# Nanobody substitutions against the Halanaerobium protein DER71_101219

A leucine on one helix of UPF0122 protein DER71_101219, from Halanaerobium, lay beneath the CDR2 loop of the starting nanobody, in a patch of leucine and aromatic side chains edged by charged residues.

Target sequence: MLNKTLKISMLFDFYGNLLTKKQQSIVESYFYNDLSLAEIAENIGISRQGVYDHLQRSEKSLEEYEEKLGLVKKYKDLRNNINQLEEILRNDEMLNNNNREEVMDKLEYIKSIL

Starting binder sequence: QVQLQESGGGLVQAGGSLRLSCAASGYTVSSRPNGWYRQAPGKEREFVAAISPDGNTVYADSVKGRFTISRDNAKNTVYLQMNSLKPEDTAVYYCAALSPIPRSGKNYWGQGTQVTVSS

Computed backbone of the complex, before any changes:
Amino acid sequence: MLNKTLKISMLFDFYGNLLTKKQQSIVESYFYNDLSLAEIAENIGISRQGVYDHLQRSEKSLEEYEEKLGLVKKYKDLRNNINQLEEILRNDEMLNNNNREEVMDKLEYIKSIL
Amino acid sequence: QVQLQESGGGLVQAGGSLRLSCAASGYTVSSRPNGWYRQAPGKEREFVAAISPDGNTVYADSVKGRFTISRDNAKNTVYLQMNSLKPEDTAVYYCAALSPIPRSGKNYWGQGTQVTVSS
């Protein structure tokens, strides 16, 4: 399912370093390199079911890490709040063009280092 | 400059305990996730534990219940309390300052401290 693939890819971007190297390789091969279970199994020398089991364990670990650490949620909340501030500042008639541009530049800088 | 300096490693008997310290400079330890990793001879570096800015913690399955990560914000220091040590825990332990974001962040690593657990 596309939504699951996007979710796991996002989790992997934050927490991939917490997985074993074998798990990282399998997740990357499947989700980023679009290899089939059979292709991954052949490449690493285990059964197709073994690859599937590693993927399932890796997904569970990534979900557990987010449940406990919450870094994806915090990142999304922060970006959403920054975007809302940008909208308010663009539409606030009390700001002049100089103040508005300076505030928008600071917001864009903050977003670029997130 | 971000710098991480581990200390507290050494030789310990199986079943014993050690406490590792990681003194950080160049950033505030509560501003990003911090972690411990380890590398045994001939093996890949592996995750041990991490602590988030909010103080939430996660552990590798192999150390759950035996190891505790913590930090002292006033001293800008991260700790790893290691109890019930086993010979399999023998490794160089690295402190890490982990990127809080996936695309633009950089991880920083200490030089490592040796932990040797004798049977």

All structures, and all judgments of whether a substitution helped, hurt or left binding alone, were computed rather than measured. Numbering is sequential along each chain and follows no antibody scheme.

That leucine, target Leu69, met binder Ser52 and Val58, while CDR3 lay against target Asp13, Phe14, Tyr75 and Leu114. The binder's framework also took part, with Tyr37, Glu44 and Phe47 meeting target Asn17, Lys21 and Leu18, respectively.

## P102F/R103M

In CDR3, Pro102 had rested on target Asp13 and Phe14, and Arg103 had hydrogen-bonded to target Tyr75. The predicted consequence of replacing both was stronger binding, and this design became the running best.

Phe102 lay against target Phe14, while Met103 made a backbone hydrogen bond with that residue and nestled among target Tyr15, Leu18, Leu69 and Leu71. Greater nonpolar burial may explain the gain, though neither substitution can be credited alone.

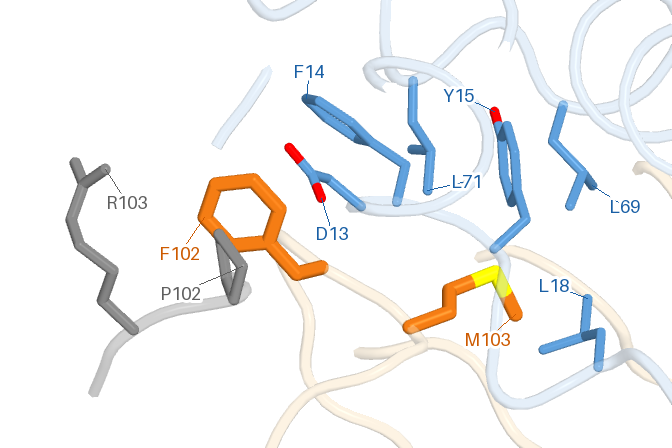
P102F/R103M near target Phe14, Tyr15 and Leu69, with the old binder laid onto the new pose, old side chains gray, new ones orange and target residues blue. In every panel, a dashed line is a polar contact in that particular model; only those that persist from model to model count as bonds in the text.

## V58L

Val58 in CDR2 sat against target Tyr65, Lys68 and Leu69. After V58L, the modelled interface was less stable, so valine stayed. Leucine reached the same residues but the pose shifted, suggesting that its shape fitted less comfortably despite similar hydrophobicity.

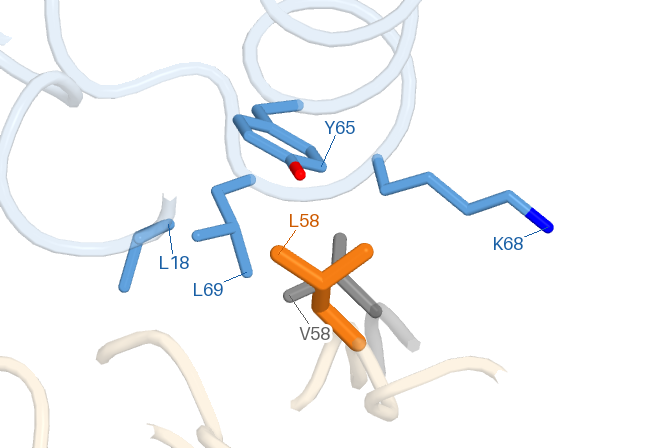
V58L beside target Leu18, Tyr65, Lys68 and Leu69.

## D54K/V58A

This design changed two CDR2 residues: Asp54, which formed a salt bridge with target Lys74, and Val58, on the patch around target Tyr65. The binder was predicted to stick far worse than the running best.

No reliable pose emerged. Charge repulsion and the loss of valine's packing are both plausible causes, but their effects could not be separated.

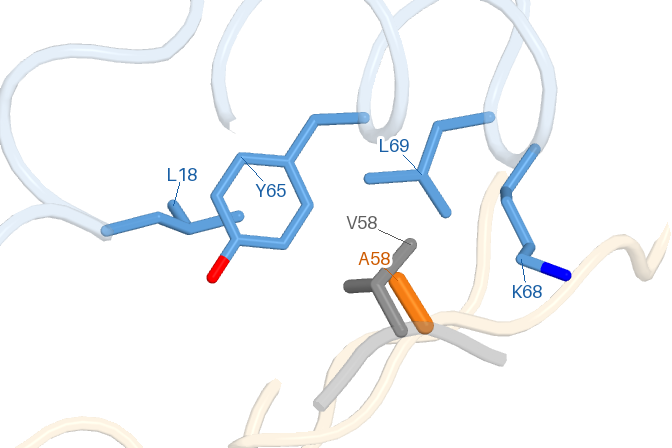
V58A with target Leu18, Tyr65, Lys68 and Leu69.

## P33L

Pro33 in CDR1 had no consistent contact with the target in the running best. The computed verdict on P33L was a gain, and it was carried forward.

Leu33 only grazed target Leu69 and Leu71, but binder Met103 gained a backbone hydrogen bond with target Asp13 and contact with target Asn17. The benefit may therefore have been partly indirect, through the seating of CDR3.

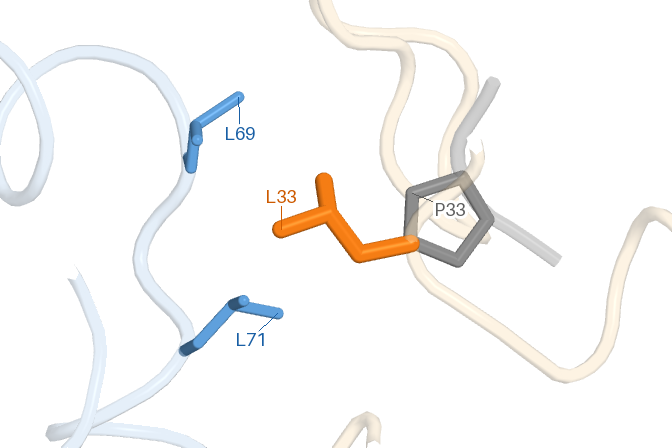
P33L next to target Leu69 and Leu71.

## N56E/F102I

Asn56 in CDR2 hydrogen-bonded to the backbone of target Lys68, and binder Phe102 leaned on target Phe14. Replacing both preserved predicted binding, leaving the running best unchanged.

Glu56 lay along target Lys68 and Leu69, and Ile102 reached target Met10, Phe14 and Tyr75. Binder Pro100 gained target Phe14, while binder Ile101 lost target Tyr75 and binder Met103 lost target Asp13. These exchanges apparently balanced.

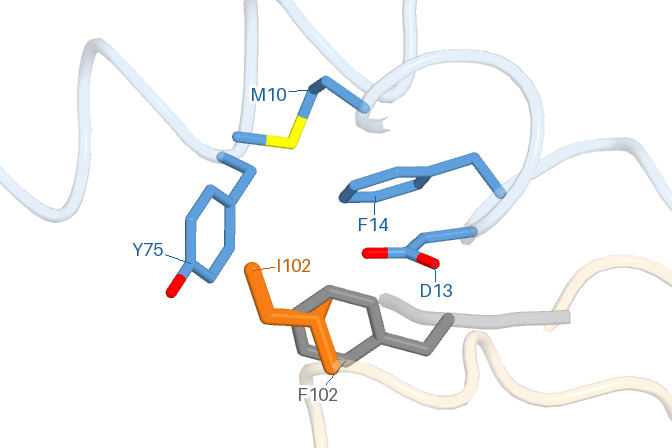
F102I among target Met10, Asp13, Phe14 and Tyr75, with the old binder laid onto the new pose.

## S52T

Ser52 in CDR2 lightly touched target Leu69. With threonine there, the interface was predicted to be less stable, and serine was retained. Thr52 pressed more fully against that leucine, so the contacts do not explain the loss; its extra methyl group may have been awkward to accommodate.

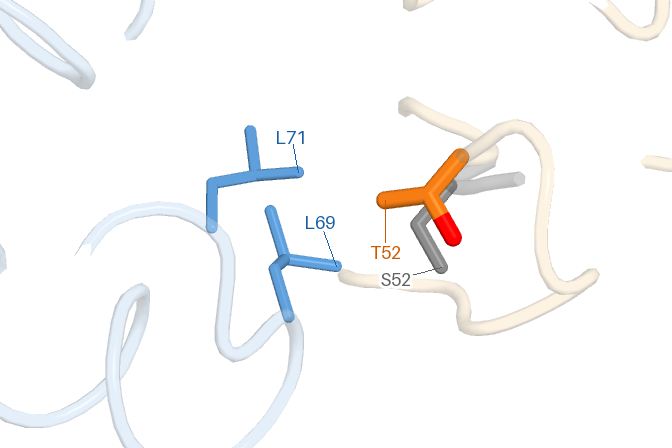
S52T beside target Leu69 and Leu71.

## I101P/M103R

In CDR3, Ile101 contacted target Phe14, Tyr75 and Leu114, while Met103 touched target Asp13 and Asn17 and shared a backbone hydrogen bond with the former. The binder bearing both substitutions was expected to stick about as well as the running best and was not adopted.

Pro101 settled on target Asp13 and Phe14, and Arg103 lay against target Ile113, hydrogen-bonding to its backbone. The new contacts may have compensated for the old, or one substitution may have masked the other.

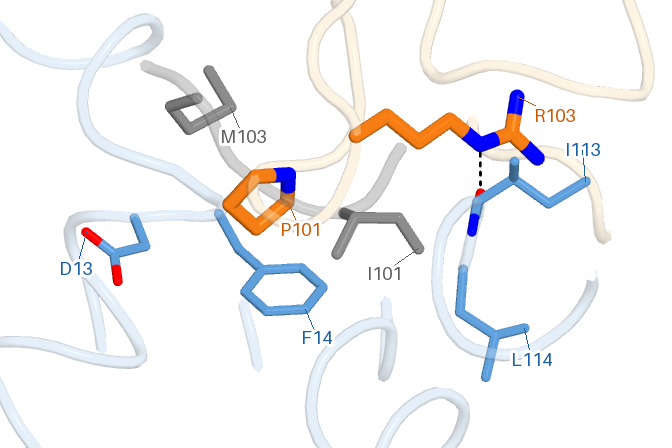
I101P/M103R with target Asp13, Phe14, Ile113 and Leu114, the old binder laid onto the new pose.

## L33I/T57Y

Leu33 in CDR1 brushed target Leu69 and Leu71, and Thr57 in CDR2 brushed target Lys68 and Leu69. The pair was scored as a loss in predicted binding.

Ile33 rested on target Leu71, while Tyr57 only skimmed target Lys68. Isoleucine's branching near the backbone may have suited the loop poorly, and the tyrosine added bulk with little contact, but either could have been responsible.

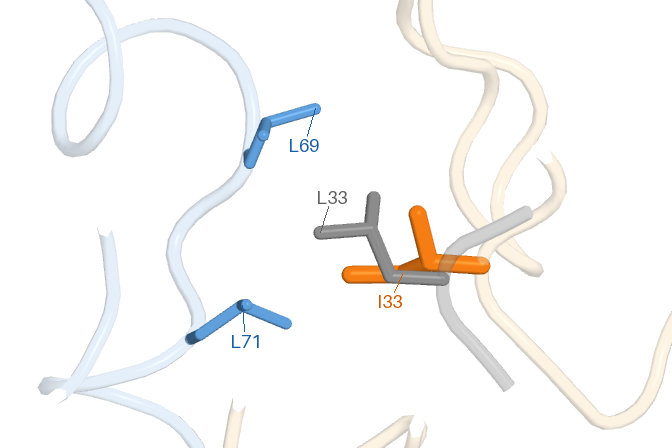
L33I near target Leu69 and Leu71.

## N56F/P100L

Binder Asn56 bonded to the backbone of target Lys68, and Pro100 in CDR3 made glancing contact with target Phe14 and Leu71. The modelled consequence of changing both was preserved binding, and the running best stood.

Phe56 covered target Leu69, and Leu100 met target Leu71. Nonpolar contact plausibly made up for the missing hydrogen bond.

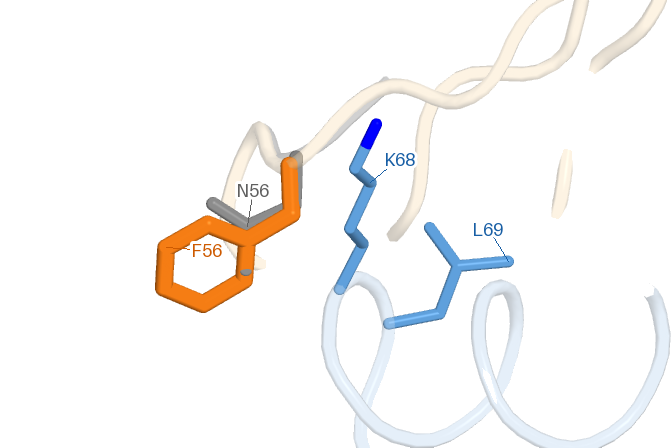
N56F beside target Lys68 and Leu69.

## L33Y/N56D

This design replaced binder Leu33, at the edge of target Leu69 and Leu71, and binder Asn56, bonded to the backbone of target Lys68. The computed interface was far less stable.

Tyr33 contacted both leucines and hydrogen-bonded to target Lys74 and the Leu69 backbone. Asp56, lacking asparagine's side-chain donor, only grazed target Lys68 and Leu69. Binder Tyr37 lost its bond to target Asn17, and binder Met103 lost both its bond to target Asp13 and its contact with Asn17. The local gains seem to have come at the expense of the wider interface, though neither substitution was isolated.

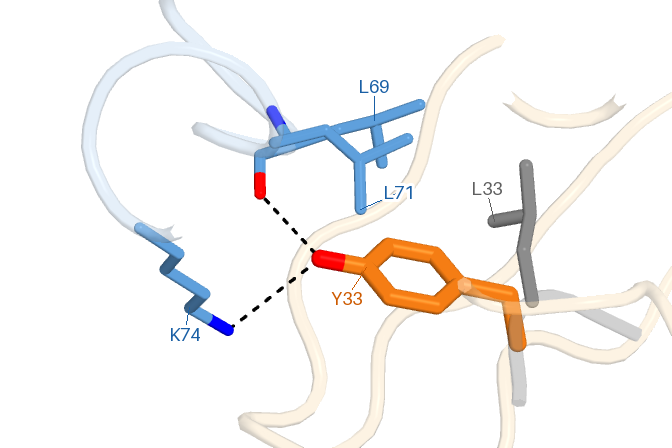
L33Y with target Leu69, Leu71 and Lys74.

## S52W/V58D

In CDR2, Ser52 skimmed target Leu69, and Val58 lay on target Tyr65, Lys68 and Leu69. The doubly substituted binder was predicted to hold far more weakly than the running best.

It could not be placed on the target with confidence. Tryptophan may have been too bulky, and aspartate would have brought a charge onto a largely nonpolar surface.

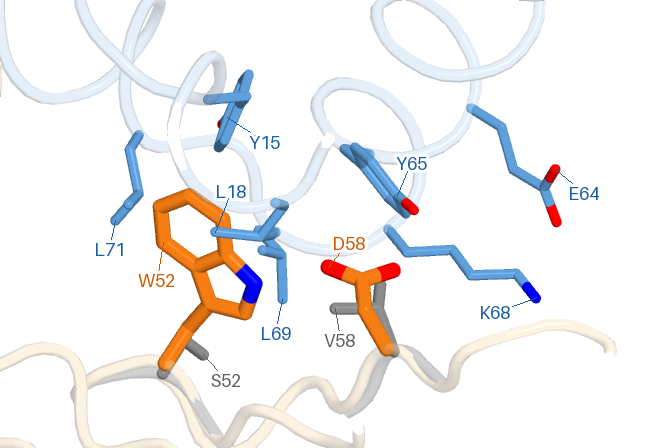
S52W/V58D near target Tyr65, Lys68, Leu69 and Leu71, with the variant laid onto the earlier design's pose.

## V58Y

Binder Val58, against target Tyr65, Lys68 and Leu69, was changed to tyrosine. The computed verdict was neutral, and valine remained.

Tyr58 kept those partners and added packing and a hydrogen bond with target Glu64. The pose shifted, bringing binder Leu33, Pro53 and Pro100 onto target Leu69, Leu71 and Phe14, respectively, but costing CDR3 contacts with target Asp13 and Tyr75. The additions may have paid for a displacement that leucine at this position could not offset.

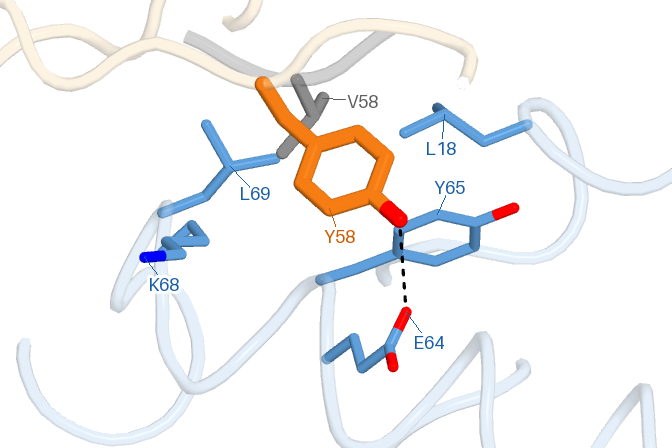
V58Y among target Glu64, Tyr65, Lys68 and Leu69.

## F102I

Binder Phe102, which rested on target Phe14, was now replaced on its own. Predicted binding was preserved, and phenylalanine stayed.

Ile102 merely brushed target Asp13, while binder Ile101 lost target Tyr75 and binder Met103 lost target Asp13. The contacts do not explain why this cost so little. The result also suggests that N56E had been roughly neutral in the earlier pair.

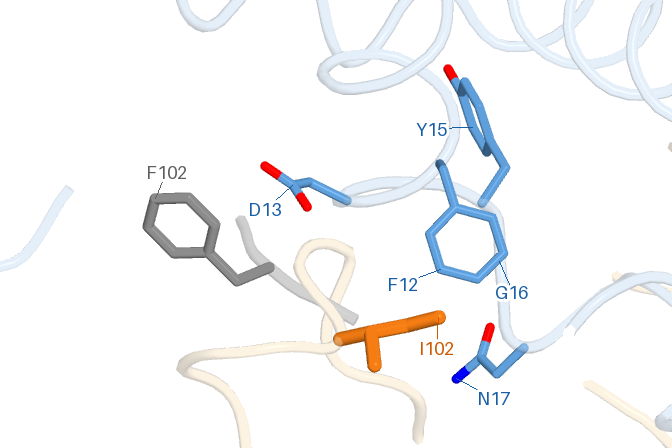
F102I near target Phe12, Asp13 and Asn17, with the old binder laid onto the new pose.

## M103K

Binder Met103 touched target Asp13 and Asn17, with a backbone hydrogen bond to the aspartate. After M103K, the modelled interface was about as stable as before, and the substitution was not kept. Lys103 retained only packing against target Asp13; attraction between their opposite charges may have offset the lost bond.

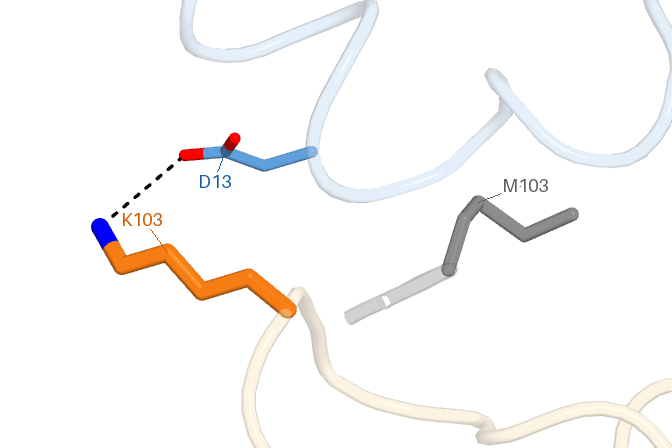
M103K beside target Asp13, with the old binder laid onto the new pose.

## M103R

The same Met103, on target Asp13 and Asn17, was returned to the starting arginine. This binder was predicted to stick better than the running best and replaced it.

The pose shifted, and Arg103 lay against the target's C-terminal Leu114, hydrogen-bonding to its backbone. Binder Ser99 gained a backbone bond to target Asn17, and binder Ser52 and Pro100 settled on target Leu69 and Asp13, although binder Ile101 left target Tyr75. Arginine's long reach and forked donor group may have secured an arrangement that methionine and lysine did not. Since I101P/M103R had been neutral on the same background, Pro101 probably cancelled this benefit.

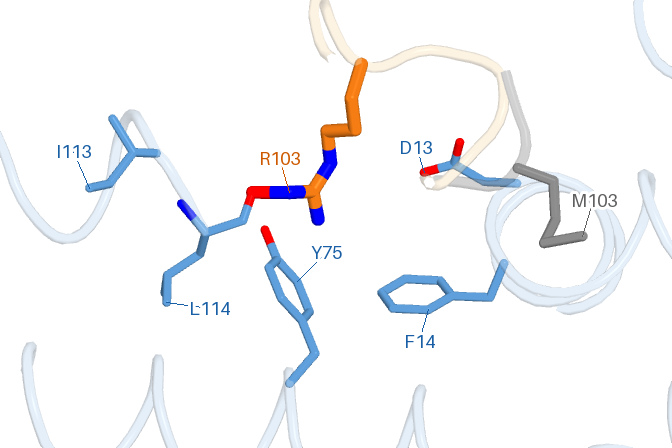
M103R with target Asp13, Tyr75, Ile113 and Leu114, the old binder laid onto the new pose.

## F102H

Binder Phe102 now contacted target Phe12, Asp13 and Tyr32, with its backbone bonded to the aspartate. F102H was scored as neutral for predicted binding and was not carried forward.

His102 kept the packing and backbone bond with target Asp13 and added a side-chain hydrogen bond to it. That polar contact plausibly compensated for the lost aromatic ones.

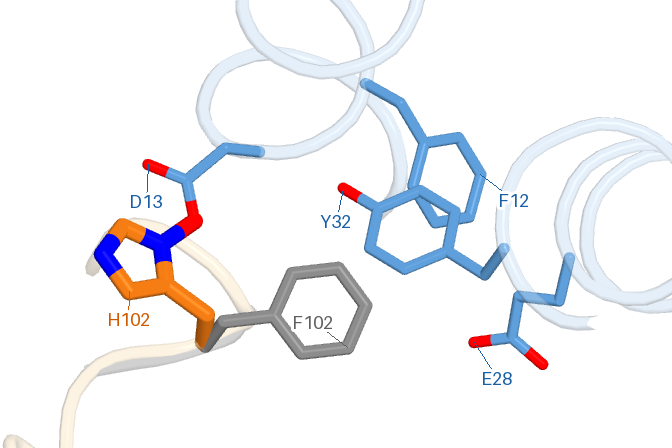
F102H among target Phe12, Asp13, Glu28 and Tyr32.

## P100V

Pro100 in CDR3 sat on target Asp13 and Phe14. The predicted consequence of P100V was weaker binding, so proline stayed.

Val100 touched target Phe14 and Leu71, and binder Lys64 gained a salt bridge with target Glu64. However, binder Ser52, Ser99 and Ile101 lost their respective contacts with target Leu69, Asn17 and Phe12. Proline's rigid ring may have supported this particular loop arrangement; leucine had been tolerated here, but alongside N56F and before the pose shifted.

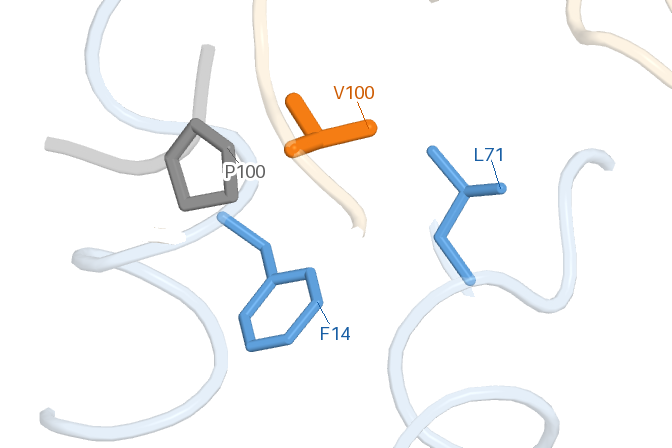
P100V near target Phe14 and Leu71, with the old binder laid onto the new pose.

## P33L/P102F and what the target wants

The best design overall came from the single M103R substitution. With arginine restored, it differed from the start only by P33L/P102F, yet its predicted binding was far better and its interface was modelled with confidence.

Final binder sequence: QVQLQESGGGLVQAGGSLRLSCAASGYTVSSRLNGWYRQAPGKEREFVAAISPDGNTVYADSVKGRFTISRDNAKNTVYLQMNSLKPEDTAVYYCAALSPIFRSGKNYWGQGTQVTVSS

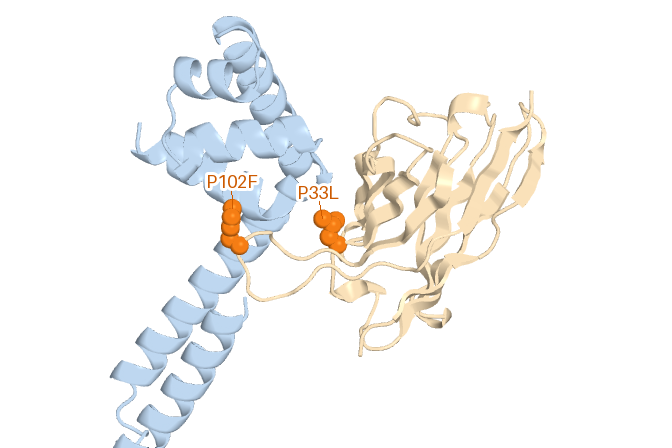
The whole final complex, with the target pale blue, the binder pale orange and the side chains that differ from the start, Leu33 and Phe102, as orange spheres.

Around target Tyr65, Leu69 and Leu71, the predictions favored closely fitted binder side chains: leucine at 33, a small serine at 52 and valine at 58, where tyrosine was also tolerated. Binder Asp54 paired with target Lys74, while position 56 accepted glutamate or phenylalanine in paired substitutions. Framework Tyr37, Glu44 and Phe47 also carried contacts but were never varied.

Along target Phe12 to Asn17, the predictions favored a CDR3 with Pro100, Ile101 and backbone groups available for hydrogen bonds to target Asp13 and Asn17. Binder position 102 accepted phenylalanine, histidine or, in the earlier pose, isoleucine. In the final background, position 103 did best with an arginine reaching the target's C-terminus.

The predictions disfavored S52T, V58L and P100V individually, as well as the pair L33I/T57Y. The largest predicted losses came from pairs that put a large aromatic at 33 or 52 alongside a new aspartate in CDR2, or reversed the charge at 54 while shrinking 58.